# Substitutions in a minibinder against a phage tail tube assembly chaperone

A methionine, flanked on its helix by an arginine and a lysine, lay at the heart of the site. The target was a phage tail tube assembly chaperone from Limosilactobacillus, or possibly one domain of it, and the binder was a helical protein of 87 residues. Every gain, loss and neutral result here, like every structure, was estimated by computation rather than measured.

Target sequence: MEIYVKLFDKKFNVNVTNKVFRETMLAQKAFAEMNNTAGKSDAEIFDTSIAANKQAVNYLKDTLKLTKKQTDALDNMDFDETMSTANYVCYRAMGMSDEQIEAEKEKVAEDPKK

Starting binder: SSLFELRPELANLAVSIVSKLTKELGVTDPEDIDDLHVEIIRLSWQYGMAAAEAGDDSEEAQNKTRKDFSEDAIELFKKLVEEINAQ

The two are predicted to dock like this:
């Protein structure tokens, strides 16, 4: 499938192989672990956030087949934007269309509480 | 909340279920634990897709989705562990 990635202002051709599918699931695991802070020490929270960011960077590199230059550029990009981009690619890899993602975001925007 | 928020909530629930059940059932091989995460998180996505297709954004429907997912996730996890132990 072809996807536009705003972070790079480029279109990428993504082939959802068994490897990409597994990496998508493990990226979702890492994001869930970062978001679940219950019962964790401060050190564990920092470590899971660092690990989740590393997982997101590796996921984008492998799934989008980033060049070394693009991969190195991620070091200078915003953390939250990097994480949201990786999550967007996960959603597309799992079969959500841009229209489906946008429709769900519009519901959140209409009820912006929290 | 919304169906967009439900997907990450189901993924969080999947990770919590795997964490709890790996400890209870004594699964220690890191590769097996990763495989279990992949399958239970896959199930969470199937439930998220079904919820989106149904279009019912009510709190009651979302609670039912979380409950049904949790019950199926626990059953699937135990089946997969039995398959691991049968190898």
């Amino acid at each position: 499938m072809e996807i536009y990635v705003k972070l790079f202002d480029k279109k990428f051709n993504v082939n959802v192989t068994n490897k990409v599918f597994r990496e998508t699931m493990l990226a979702q695991k890492a994001f869930a672990e970062m978001n679940n802070t219950a019962g964790k020490s401060d050190a564990e929270i920092f470590d899971t956030s660092i690990a989740a960011n590393k997982q997101a960077v590796n996921y984008l590199k492998d799934t989008l087949k980033l060049t070394k230059k693009q991969t190195d550029a991620l070091d200078n990009m915003d953390f939250d934007e990097t994480m949201s981009t990786a999550n967007y690619v996960c959603y597309r890899a799992m079969g959500m269309s841009d229209e489906q993602i946008e429709a769900e975001k519009e519901k959140v925007a209409e009820d912006p509480k929290k | 909340s919304s169906l967009f928020e439900l997907r990450p909530e189901l993924a969080n629930l999947a990770v919590s279920i795997v964490s709890k059940l790996t400890k209870e059932l004594g699964v220690t091989d890191p590769e097996d634990i990763d495989d279990l995460h992949v399958e239970i998180i896959r199930l969470s996505w199937q439930y998220g897709m079904a919820a989106a297709e149904a279009g019912d954004d009510s709190e009651e429907a979302q609670n039912k989705t979380r409950k049904d997912f949790s019950e199926d996730a626990i059953e699937l996890f135990k089946k997969l562990v039995e398959e691991i132990n049968a190898q």

That methionine was target M25, between R22 and K29. Binder helix 2 lay across all three and reached a patch formed by target Y91, M94 and M96, while helix 1 made contacts that included target A32 and E104. Each variant was built on and compared with the parent, the best design up to that point.

Variant 1. F4R weakened predicted binding. In binder helix 1, the phenylalanine had rested against target Y91, E104 and K105, whereas arginine reached only K107. Losing the ring's packing may have outweighed new contacts elsewhere, including a hydrogen bond from binder R7 to target Y91.

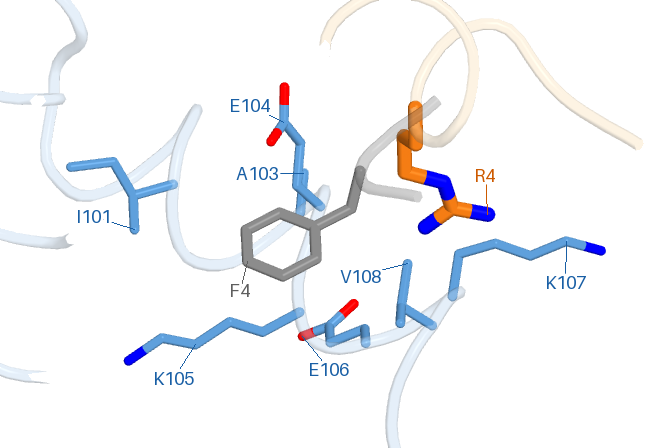
F4R near target E104, K105 and K107, with the old side chain gray, the new one orange and target residues blue. Here and below, any dashes link polar atoms that lie close in one sampled model; the description keeps to bonds found in a majority of the models.

Variant 2. A11Y was expected to hurt greatly. This helix 1 alanine had only grazed target A32, and with tyrosine the binder could not be placed reliably. The large, rigid ring may not have fitted, though no contacts were available to confirm that.

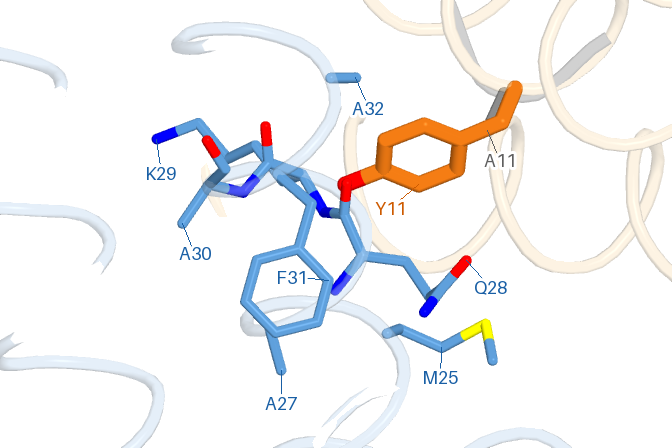
A11Y laid onto the parent's pose, near target Q28, K29 and A32.

Variant 3. With W45Y, predicted binding was much weaker. The helix 2 tryptophan had covered target Y91, M94 and M96. Tyrosine kept only M94, adding a hydrogen bond to its backbone. A smaller ring with a polar tip probably suited this largely nonpolar patch poorly.

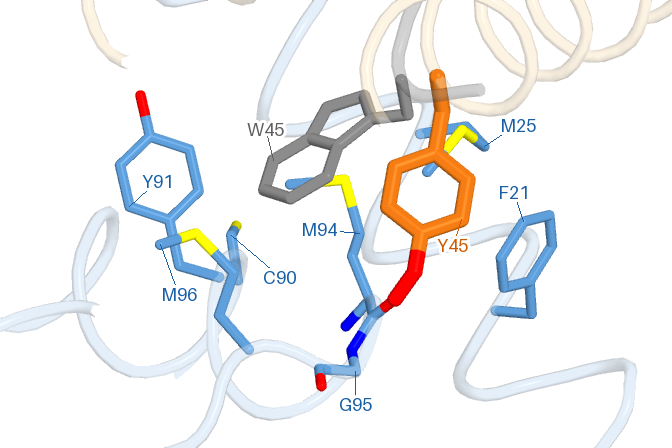
W45Y beside target Y91, M94 and M96.

Variant 4. N12Q strengthened predicted binding and gave a new parent. Both amides lay against target A32 from helix 1. Glutamine's extra methylene offers more reach, but the unchanged contact did not explain the gain.

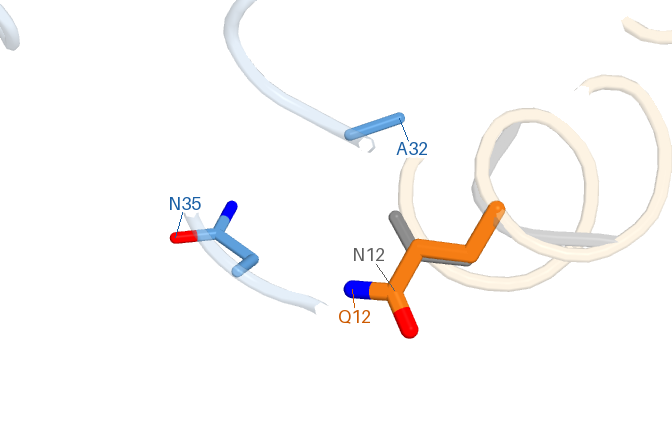
N12Q beside target A32 and N35.

Variant 5. L25Y and R66I together left predicted binding about the same, and the parent stayed. These binder positions, in helices 1 and 3, had no lasting contact with the target before or after.

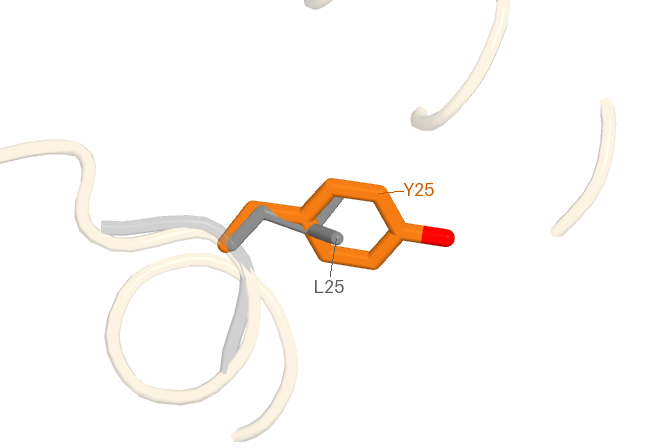
Binder L25Y, with no target residue close enough to draw.

Variant 6. The combination of F4R, A11L and L25Y was expected to help, and all three were carried forward. Leucine lay against target Q28 and A32, where alanine had only brushed A32. Binder F4 had no stable contact to lose in this parent, and R4 met target V108; binder position 25 remained out of contact. The pose shifted, binder Q12 gained a hydrogen bond to the backbone of target A32, and binder R7 left target M96. Leucine's added packing was a plausible contributor, but no variant isolated it.

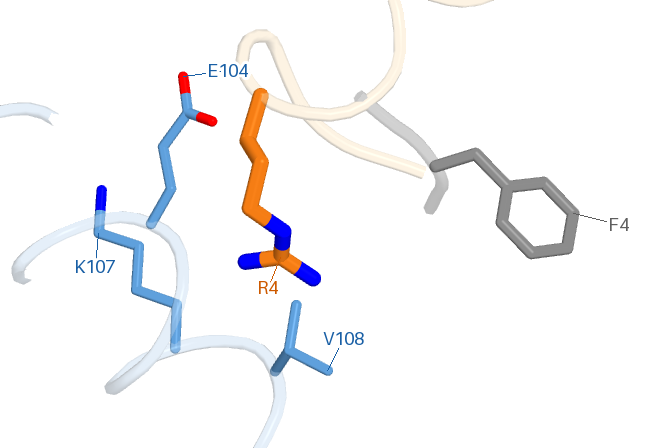
F4R near target E104, K107 and V108, with the old binder laid onto the new pose.

Variant 7. L11F with D35Q made predicted binding far weaker. Phenylalanine kept target Q28 but traded A32 for Y91, and binder Q12 lost its hydrogen bond. In helix 2, neutral glutamine gave up the aspartate's salt bridge to target R22. Either substitution could have been responsible.

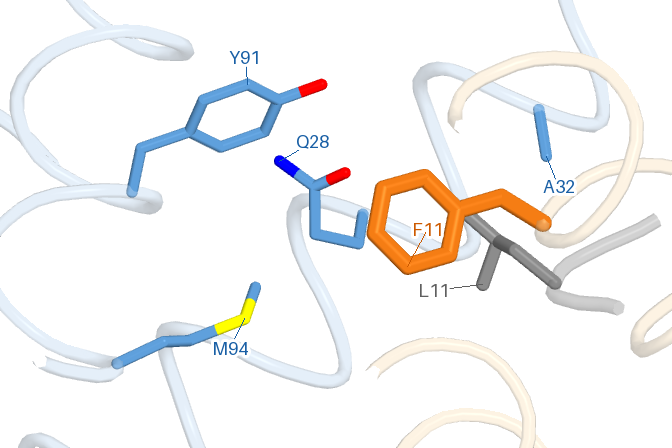
L11F among target Q28, A32 and Y91.

Variant 8. Pairing I41M with W45V was expected to hurt badly. In helix 2, methionine kept target M25 but exchanged K29 for Q28, while valine kept target M94 but exchanged M96 for M25. As the pose moved, binder L11 lost target A32 and binder R7 regained target M96. Valine may have been too small to replace a ring, though the two effects could not be separated.

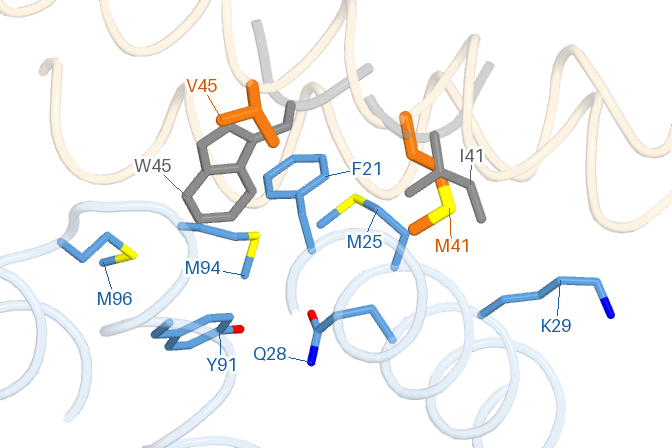
I41M and W45V near target M25, Q28, K29, M94 and M96.

Variant 9. E75K made little difference to predicted binding and was not kept. The charge reversal lay in helix 3, where neither residue engaged the target. Binder W45 gained a hydrogen bond to the backbone of target M94, without evident benefit.

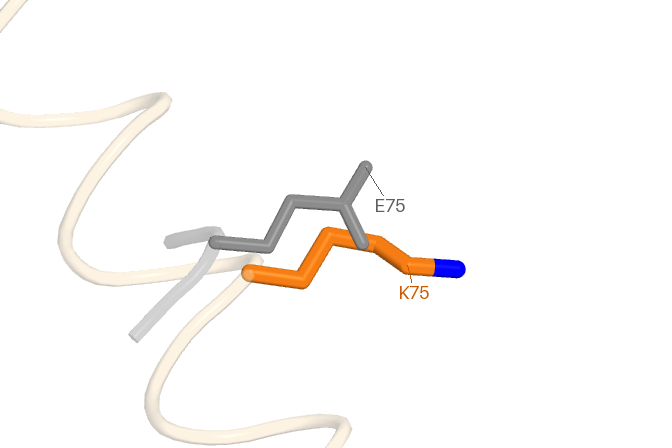
Binder E75K, with no target residue near enough to show.

Variant 10. Predicted binding fell sharply with L11I and D35E. Isoleucine, which branches closer to the backbone than leucine, held target Q28 but lost A32. The longer glutamate preserved the salt bridge to target R22. Poorer packing or a strained bridge might explain the drop, which came even though binder R7 gained target M96 and binder W45 hydrogen-bonded to target M94.

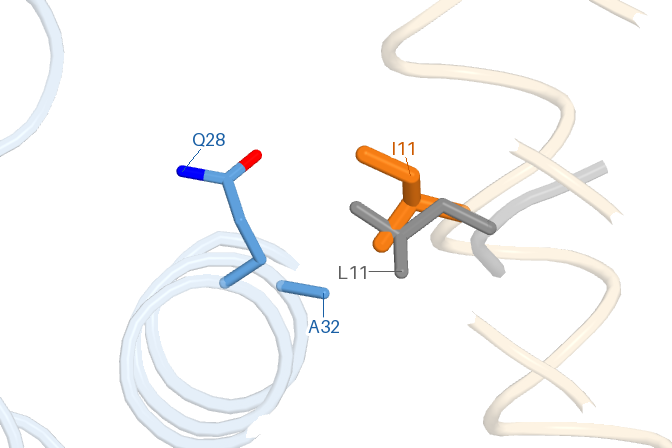
L11I beside target Q28 and A32.

Variant 11. E31D was predicted to be roughly neutral, leaving the parent in place. Both acids only skimmed target R22 from helix 2, so shortening the side chain probably had little to disturb.

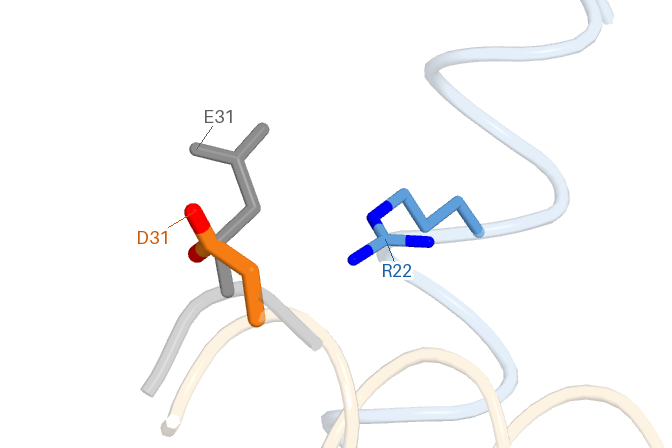
E31D near target R22.

Variant 12. L3F and P8K gave stronger predicted binding, and both entered the parent. Neither helix 1 position held a lasting target contact before or after, although binder S1 now met target K107. Replacing proline may have let the helix settle differently, but the contacts offered little explanation and neither substitution was tested alone.

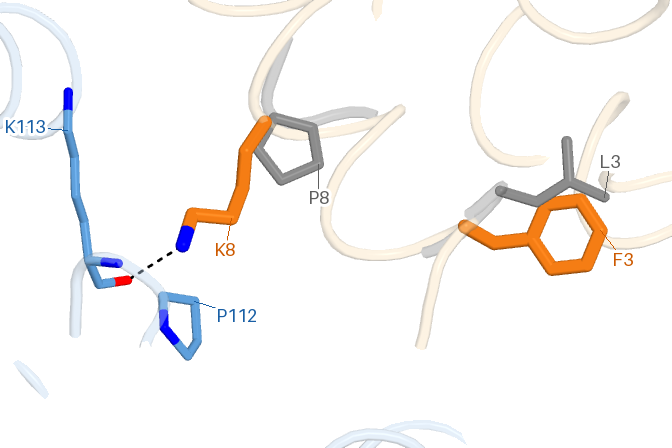
P8K and L3F, with target P112 and K113.

Variant 13. K8P, E31D and Q62F together were expected to hurt severely, and no reliable arrangement of the complex emerged. In this parent, binder E31 formed a salt bridge with target R22, so shortening it may have cost more than before. Binder K8 and Q62, the latter in helix 3, had not engaged the target. The cause remained unresolved.

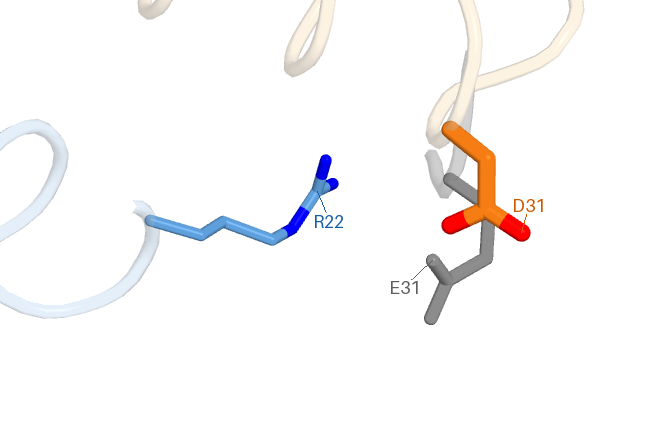
E31D shown with target R22.

Variant 14. K8E with W45F left predicted binding essentially level, and neither was adopted. Glutamate brushed target Y91, where lysine had made no stable contact. Phenylalanine lost target Y91 and the hydrogen bond to M94 but still covered both M94 and M96. Tyrosine and valine had each lost M96, suggesting that a nonpolar ring spanning both methionines mattered, although K8E may have compensated.

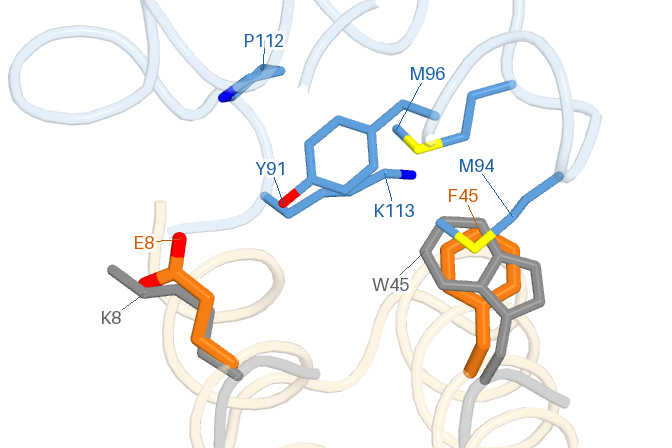
W45F and K8E, with target Y91, M94 and M96.

Variant 15. I41F greatly weakened predicted binding. The ring touched target M25 and K29 as isoleucine had, but binder V15 in helix 1 lost its contact with K29. The extra bulk probably crowded a space that isoleucine already filled.

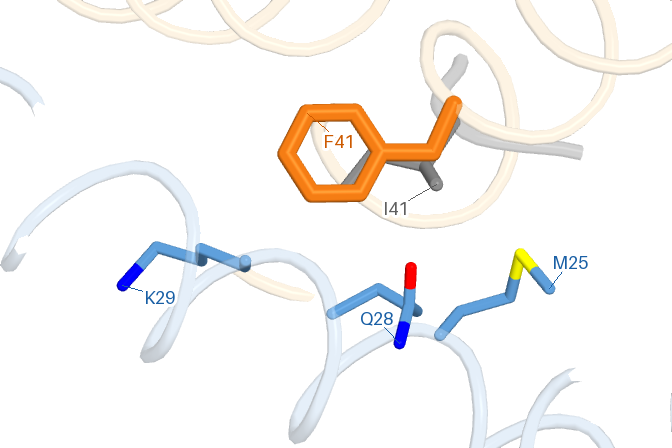
I41F beside target M25, Q28 and K29.

Variant 16. With S1Y and R7M, predicted binding was far weaker. At the binder's N-terminus, tyrosine met target K113 instead of K107. In helix 1, uncharged methionine lost the arginine's salt bridge to target E104 and found no other partner. That loss was a likely cause, though S1Y could have contributed.

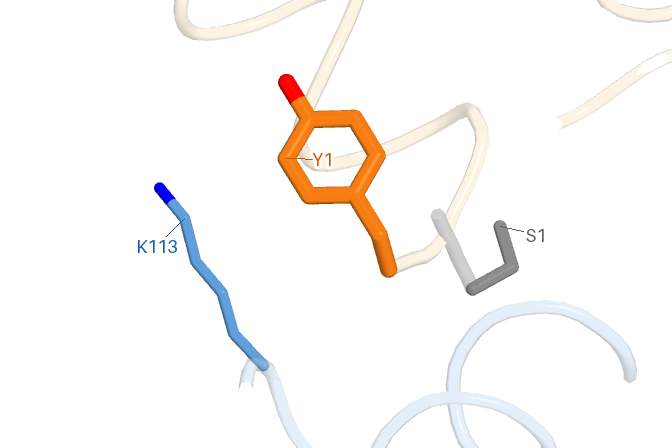
S1Y near target K113, with the old binder laid onto the new pose.

Variant 17. R42K was expected neither to help nor to hurt appreciably, and was not kept. Both side chains leaned on target F21 from helix 2, presumably through the hydrocarbon stem that each provides.

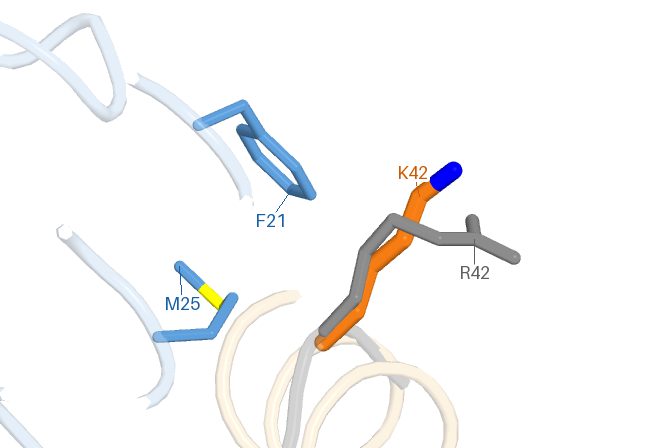
R42K beside target F21 and M25.

The best design overall was variant 12, which carried L3F, F4R, P8K, A11L, N12Q and L25Y. Its predicted binding was far stronger than that of the starting binder, and its interface was modelled with confidence.

Final binder: SSFRELRKELLQLAVSIVSKLTKEYGVTDPEDIDDLHVEIIRLSWQYGMAAAEAGDDSEEAQNKTRKDFSEDAIELFKKLVEEINAQ

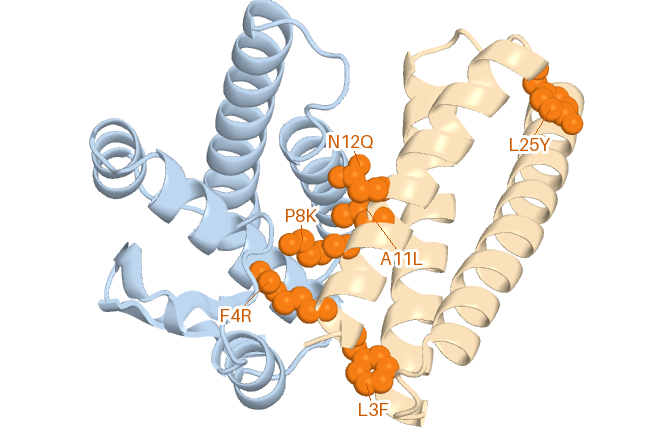
The final complex, with the target pale blue, the binder pale orange and side chains that differ from the start as orange spheres.

Against this target, the predictions favored a closely fitted nonpolar centre on binder helix 2. V38 and I41 covered target M25 and its neighbours, and W45 spanned target Y91, M94 and M96. Position 41 seemed to need a medium-sized aliphatic side chain and position 45 a hydrophobic ring, with phenylalanine tolerated alongside K8E. On helix 1, the favored designs placed L11 against target Q28 and A32, and Q12 within hydrogen-bonding reach of the A32 backbone.

Around that centre, the predictions favored complementary charges: binder R7 opposite target E104, and binder E31 and D35 opposite target R22. They argued against tyrosine at binder positions 11 and 45 and phenylalanine at 41. Removing the charge at 7 or 35, lengthening D35, and replacing L11 with phenylalanine or isoleucine also looked unfavorable, as did I41M with W45V, but that evidence came only from combined substitutions.